# Shaping a minibinder around an enterococcal replisome organiser

A phenylalanine sits on a loop near the start of our target, beside a helical patch of leucines and isoleucines edged with charged side chains. The target is a phage replisome organiser N-terminal domain-containing protein from Enterococcus.

Target sequence: MKLVENISFNDERVDKLDSLSKKRVYTNIWLKLQIISILYYEGGSIPLHWLELSEKIRQPINDIKKTVRLLEELGMAEVLVSNRKYYAFDPEIADTQEFLSMPSQAQSLYFQLGIHADENGYNHKPKAVARMANISEEYLQTLEQNNFIVSISDGIKMNDRGERNGK

Our starting minibinder, 85 residues long: SEAVRRAREVLAPILIDMVDIYNEAEKLRDYPDVLRRLRAKGEEFAEEVRATREILRGDPVGDRLIRYGPRMYDFMEARLAEALQ

The predicted pose of the binder on its target:
Amino acid sequence: MKLVENISFNDERVDKLDSLSKKRVYTNIWLKLQIISILYYEGGSIPLHWLELSEKIRQPINDIKKTVRLLEELGMAEVLVSNRKYYAFDPEIADTQEFLSMPSQAQSLYFQLGIHADENGYNHKPKAVARMANISEEYLQTLEQNNFIVSISDGIKMNDRGERNGK
Amino acid sequence: SEAVRRAREVLAPILIDMVDIYNEAEKLRDYPDVLRRLRAKGEEFAEEVRATREILRGDPVGDRLIRYGPRMYDFMEARLAEALQ
Repeated sequence: MKLVENISFNDERVDKLDSLSKKRVYTNIWLKLQIISILYYEGGSIPLHWLELSEKIRQPINDIKKTVRLLEELGMAEVLVSNRKYYAFDPEIADTQEFLSMPSQAQSLYFQLGIHADENGYNHKPKAVARMANISEEYLQTLEQNNFIVSISDGIKMNDRGERNGK
Repeated sequence: SEAVRRAREVLAPILIDMVDIYNEAEKLRDYPDVLRRLRAKGEEFAEEVRATREILRGDPVGDRLIRYGPRMYDFMEARLAEALQ
């Protein structure tokens, strides 16, 4: 999503946006998204990674989604057709004895982590994913001990096919 | 860069806090208190910009933030001040 630059705060579209919510939620999210655009994306396109945006601006995902739709309808943002790329699971992993021997919660958590990972398998919020999936964080350790994920400085990386180079 | 890191770690939280204070006006309906808190946060932002000006000098992110922040503040402050009348 790319926000239209230099919209005057006196623009009638700002008043329209504000009138659509009694609590000014949409206008407040618009202000916060402008801050994010400047600081993280140099005034360019904001990737619509809903959980990450929600945490950065401290707003519920559904309110952000509604705001983005309204901004587009008012001509205050351009929403490009997303070529969002997902982590591609190896379908053969579900047939391996190493994977199938884990508790079902660990197996489920692996797929939940991968669904929320980027195309290269990086997941920066593994504990949040576990909590959202109602799965105990202990199963992150189970996955790591079995080499299905690898700890990195700011999260985890998916390790499909059980590649265990050197171990 | 150091300018971008400082802007993200210090300036951005201050600006996000401003918007959250402004958002409380409709929930609490205590416009004098919210306006006072917004003005205090605005002073915090201005002081931090002064303290980091040498780090931010010439950085495109810093320049955009210094222009946007006061405009956003003025918008919110004016709306709260109007609501007090």

Every structure and outcome here is computed, and none has been tested at the bench.

The binder's first helix lies along target Asn28, Lys32 and Ile35, with its Asp17 and Asp20 reaching target Arg58. Its third helix covers target Phe9, Leu31 and Ile38. Each candidate carries mutations to the best binder so far, which we call the reference.

## A12V, I16Y, V19Y and Y68W

On the matter of A12V, I16Y, V19Y and Y68W, predicted binding suffers badly. All four side chains grow. Binder Tyr19 keeps target Lys32 but loses Asn28 and Leu31, while binder Trp68 gives up the tyrosine's hydrogen bonds and its contact with target Ile35. Crowding is a plausible cause, though we cannot single out a mutation.

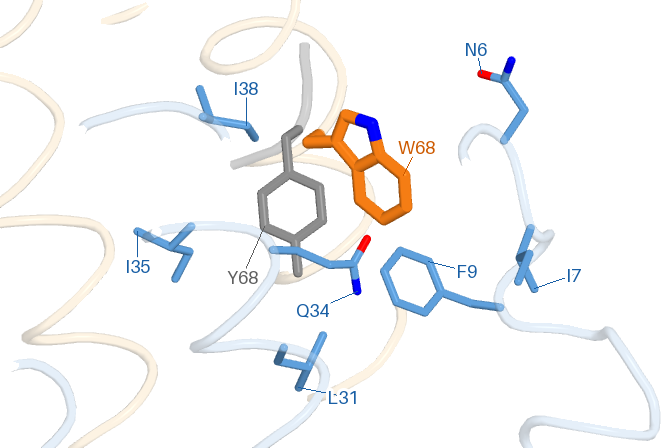
Y68W near target Phe9, Gln34 and Ile38, with the old side chain gray, the new one orange and the target's residues blue. Here and below, any dashes link polar atoms that lie close in one sampled model; only those that persist from model to model count as bonds in the text.

## I16L

Applied to the reference, I16L is predicted to be binding-neutral. The leucine still rests against target Lys32, loses Ile35 and adds a backbone hydrogen bond to Arg58. It looks like an even trade, and we keep the reference.

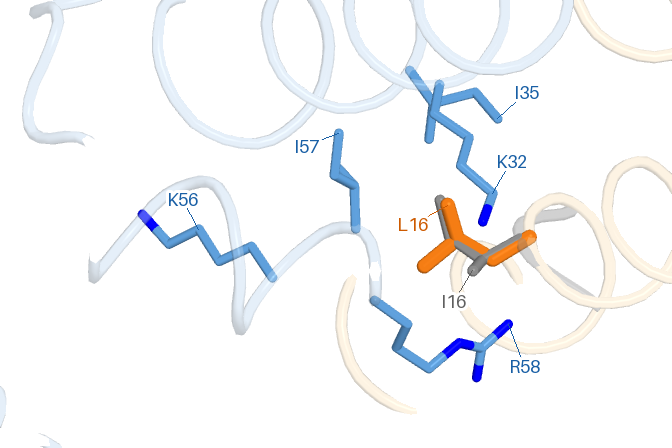
I16L beside target Lys32, Ile35 and Arg58.

## V19P

As for V19P, the binder ends up binding better in the model. Proline keeps valine's contacts with target Asn28, Leu31 and Lys32 and adds a backbone hydrogen bond to Asn28. Binder Asp20 now bonds to Asn28 too, and binder Tyr22 to target Asp18. Proline often bends a helix, which here may improve the fit. This becomes our reference.

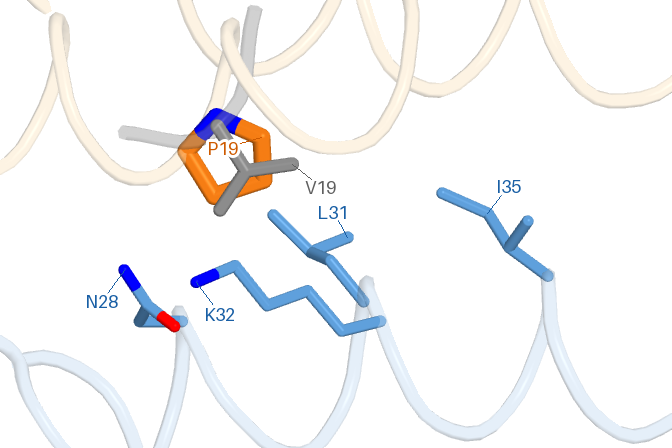
V19P among target Asn28, Leu31 and Lys32.

## R8M, L15R, A25M and E26S

Consider R8M, L15R, A25M and E26S. Relative to the reference, predicted affinity is sharply lowered. The model finds no reliable placement for the binder, so we can only speculate. Binder Arg8 had hydrogen-bonded to target Leu39's backbone, and binder Glu26 had paired with target Lys23. Neither replacement side chain can do that, and Arg15 puts a charge near the target's hydrophobic Ile35.

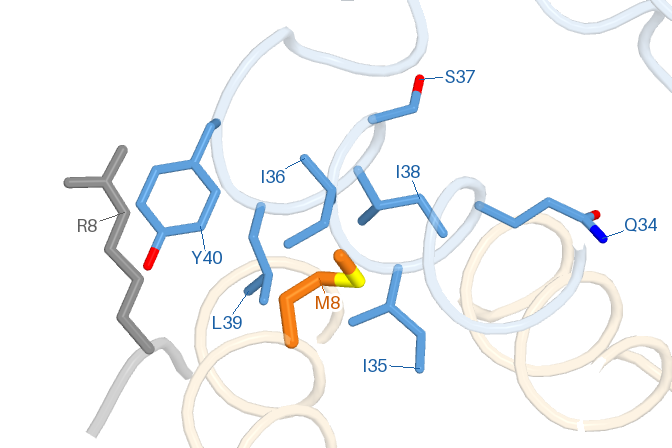
R8M laid onto the earlier design's pose, near target Leu39 and Tyr40.

## P19N, D20E, A25G and R64K

With P19N, D20E, A25G and R64K, predicted binding deteriorates greatly. Binder Asn19 retains only target Lys32, Glu20 loses target Asn28 and Arg58, and Gly25 lets go of target Arg24. Binder Lys64 preserves the arginine's contacts, so suspicion falls on the first helix and the loop after it.

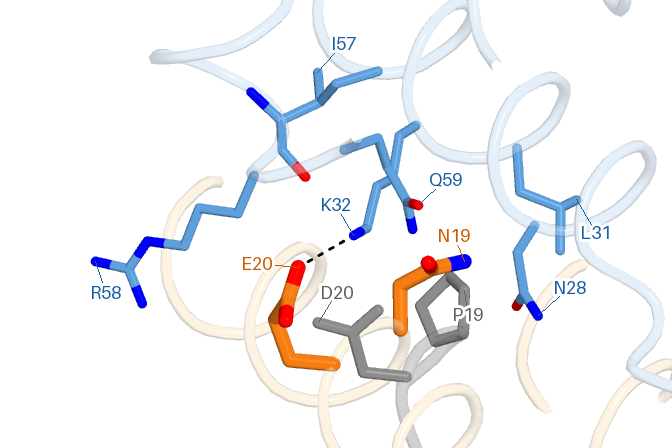
P19N and D20E near target Asn28, Lys32 and Arg58.

## P19E

Applied alone, P19E strongly disfavors binding in the model. Glutamate touches the same target residues as proline, but the hydrogen bonds to target Asn28 from binder positions 19 and 20 disappear. Proline's shape probably matters, and a charge beside target Leu31 may add a penalty.

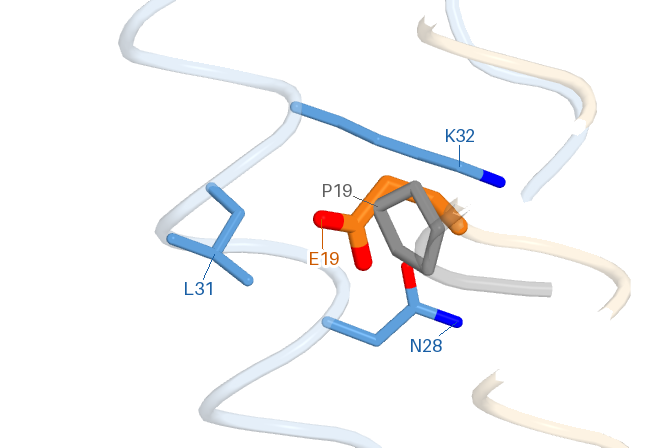
P19E against target Asn28, Leu31 and Lys32.

## R8I, A25W, F75L and R79K

As for R8I, A25W, F75L and R79K, the binder is expected to bind far worse. It moves to a different pose, where none of these residues holds a lasting contact. Binder Phe75 had spanned target Phe9, Val14, Thr27 and Leu31. Leucine may be too small for that job, but these mutations come as a group.

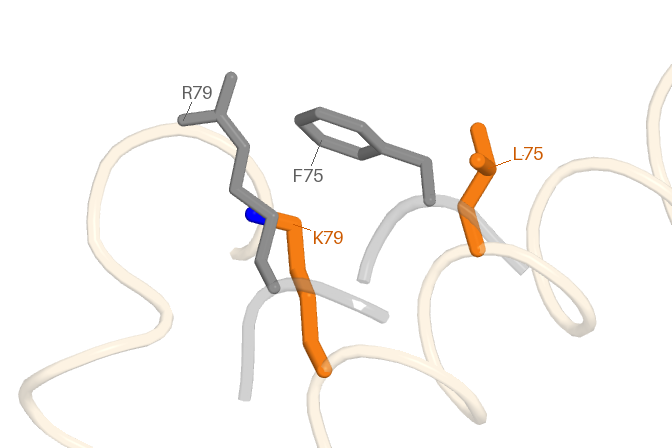
F75L and R79K, with the old binder laid onto the new pose and no target residue near enough to draw.

## P13E, I16L, Y68F and R79K

Consider P13E, I16L, Y68F and R79K. The computed affinity is raised. Binder Phe68 gives up tyrosine's hydrogen bonds to target Leu31 and Gln34, but gains target Phe9 while staying against Gln34, Ile35 and Ile38. A plain aromatic ring plausibly suits this largely nonpolar surface.

Binder Leu16 touches target Lys32 and Ile35 and makes a backbone hydrogen bond to Arg58. Binder Lys79 keeps the salt bridge to target Asp15 but loses Asp18. Position 13 has no lasting contact before or after, though glutamate may regularize the helix. We cannot apportion the credit, and all four enter the new reference.

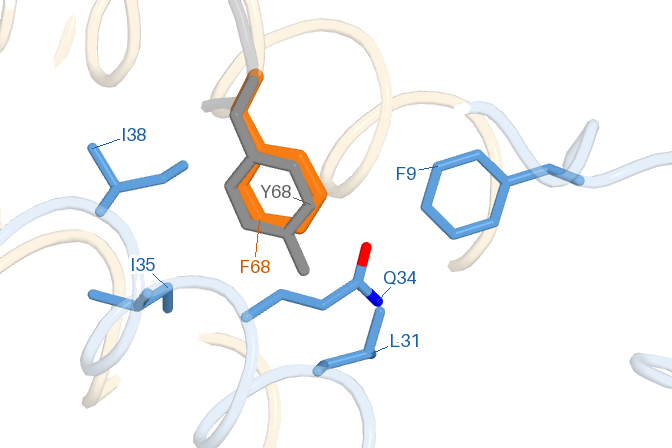
Y68F among target Phe9, Gln34, Ile35 and Ile38.

## Y31W

On the matter of Y31W, in the binder's second helix, predicted binding is essentially unaffected. Tyrosine hydrogen-bonds to target Arg24, whereas tryptophan only brushes it. That bond appears dispensable, and the reference stands.

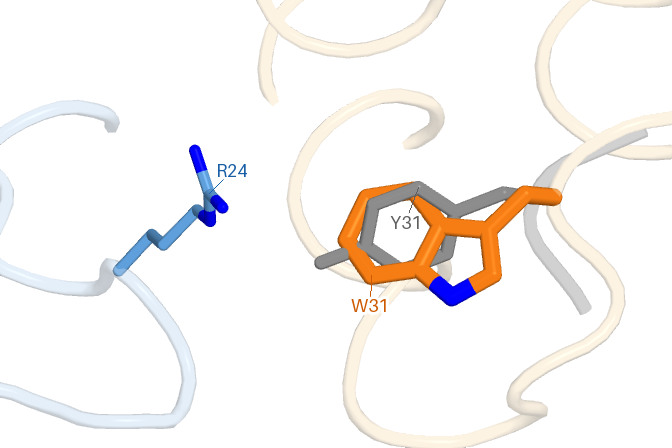
Y31W beside target Arg24.

## L16Y, D17K, R71H and M72F

Together, L16Y, D17K, R71H and M72F are predicted to disfavor binding heavily. Binder Tyr16 actually gains target Ile36 and Lys56, while His71 and Phe72 keep their predecessors' partners. But D17K puts a positive charge where an aspartate paired with target Arg58, and binder Asp20 loses Arg58 too. Those broken salt bridges are a likely cause.

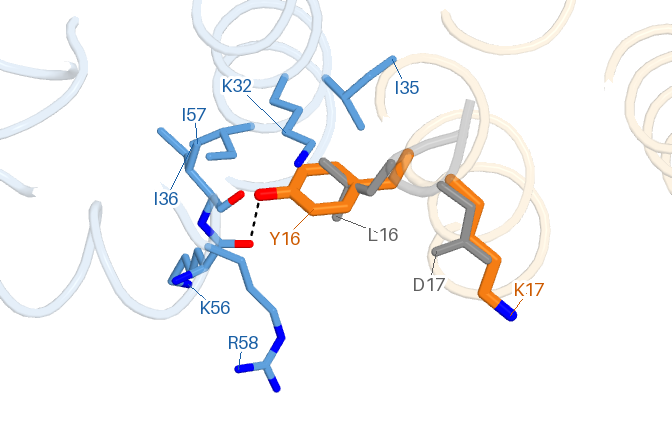
L16Y and D17K near target Lys32, Lys56 and Arg58.

## L15I, D20Q, R64Y and M72W

As for L15I, D20Q, R64Y and M72W, the binder ends up with far worse predicted binding. No dependable pose emerges. Glutamine lacks the charge that binder Asp20 offered target Lys32 and Arg58, and tryptophan may overfill methionine's place against target Leu31 and Ile35. Both explanations remain guesses.

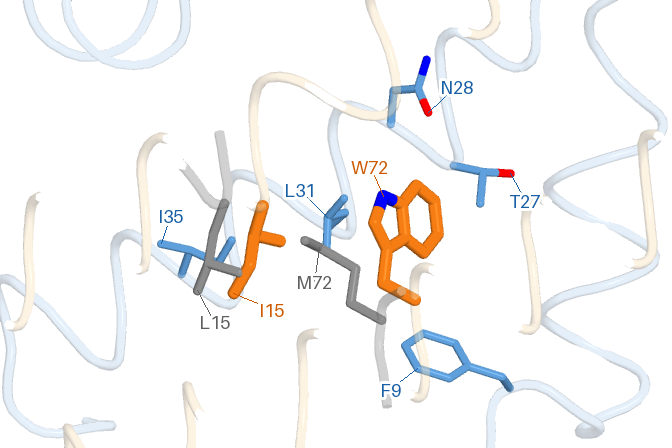
M72W and L15I near target Phe9, Leu31 and Ile35.

## L15E, P19W, V61I and M72F

Consider L15E, P19W, V61I and M72F. The expected affinity is greatly lowered. Again the model cannot place the binder with confidence. A bulky tryptophan replaces the proline nestled against target Asn28, and a glutamate arrives beside target Ile35. Either could disturb the fit.

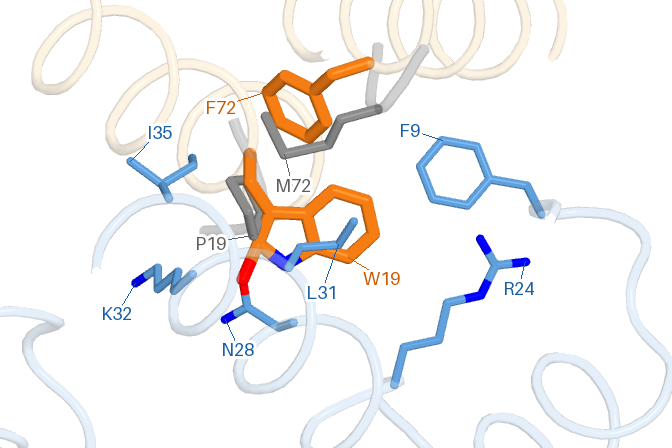
P19W and M72F near target Asn28, Leu31 and Ile35.

## P19R, Y22I, F68L and M72F

With P19R, Y22I, F68L and M72F, modelled binding suffers severely. Binder Arg19 hydrogen-bonds to target Asn28 but leaves Leu31. Binder Ile22 loses tyrosine's hold on target Asp18 and Arg24, and Leu68 loses target Phe9 and only grazes its other neighbors. Binder Phe72 keeps methionine's partners. Weakening both helices at once may explain the drop.

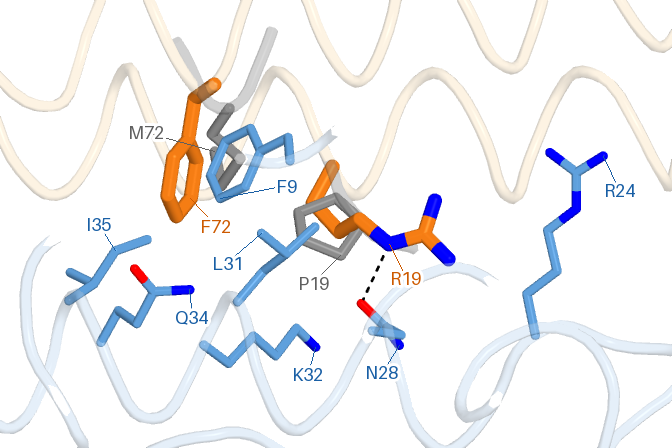
P19R and M72F near target Asn28, Leu31 and Lys32.

## D20E

Applied to the reference, D20E disfavors predicted binding. Glutamate keeps the salt bridges to target Lys32 and Arg58, but the hydrogen bond to Asn28 goes, along with binder Tyr22's bond to target Asp18. The charge is unchanged, so the extra length probably unsettles this network.

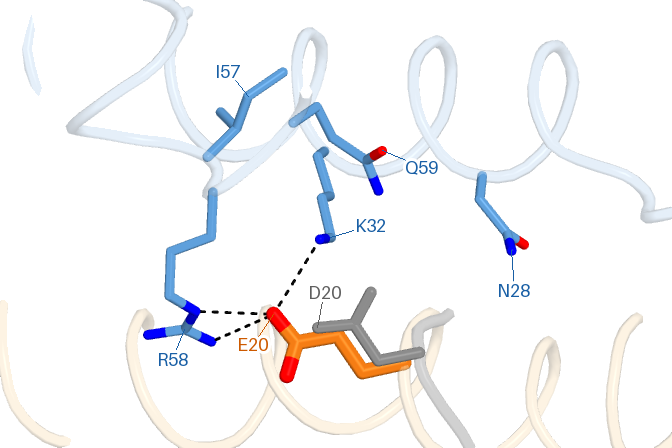
D20E near target Asn28, Lys32 and Arg58.

## L15S

As for L15S, the binder is predicted to bind about as well as before. Serine touches target Ile35 just as leucine does, suggesting that a large hydrophobic side chain is unnecessary here. We keep the reference.

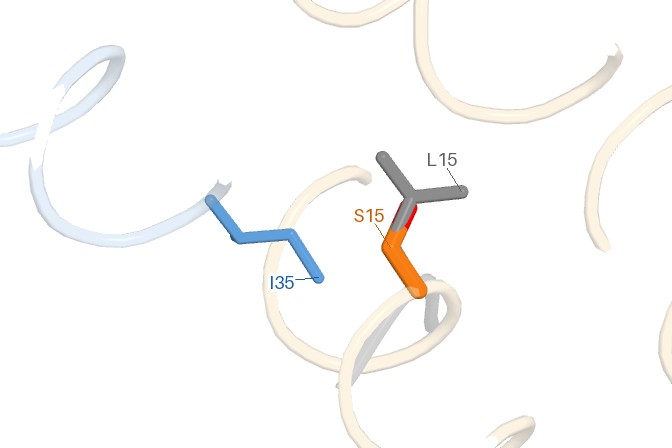
L15S beside target Ile35.

## Y31E

Consider Y31E. Computed affinity is neither appreciably raised nor lowered. The tyrosine's hydrogen bond to target Arg24 vanishes, and glutamate forms no lasting salt bridge in its place. As with tryptophan, little seems to depend on this position, so we retain the tyrosine.

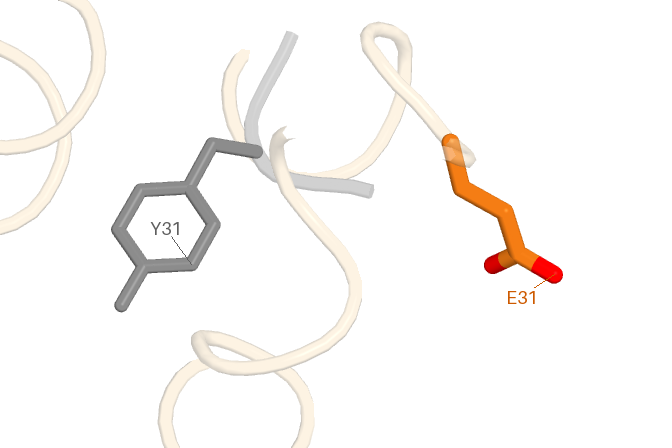
Y31E, with the old binder laid onto the new pose and no target residue near enough to draw.

## What this target wants

Our best design carries V19P together with P13E, I16L, Y68F and R79K. It is predicted to bind far better than the starting design, and the model is confident of its interface.

Final sequence: SEAVRRAREVLAEILLDMPDIYNEAEKLRDYPDVLRRLRAKGEEFAEEVRATREILRGDPVGDRLIRFGPRMYDFMEAKLAEALQ

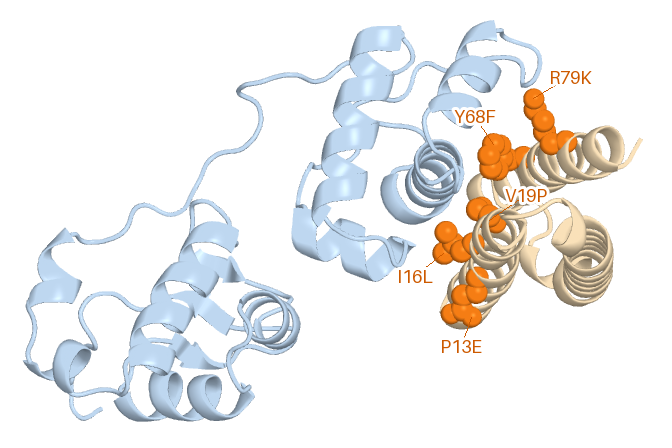
The final complex, with the target pale blue, the binder pale orange and side chains that differ from the start as orange spheres.

On the binder's first helix, the predictions favor proline at 19 against target Asn28, Leu31 and Lys32, and aspartate at 20 linking target Asn28, Lys32 and Arg58. These positions have the clearest evidence. The favored design also has leucine at 16 against target Ile35, aspartate at 17 facing target Arg58, and tyrosine at 22 reaching target Asp18 and Arg24.

On the third helix, they favor nonpolar cover for target Phe9, Leu31, Ile35 and Ile38, supplied by binder Phe68, Met72 and Phe75, with a positive charge at 79 facing target Asp15. Here the evidence comes only from grouped mutations.

Binder position 31 tolerates quite different side chains, and 15 accepts serine. The predictions argue against replacing Pro19 or lengthening Asp20 and, more tentatively, against a positive charge at 17, larger rings at 16, 68 or 72, or leucine in place of the rings at 68 and 75.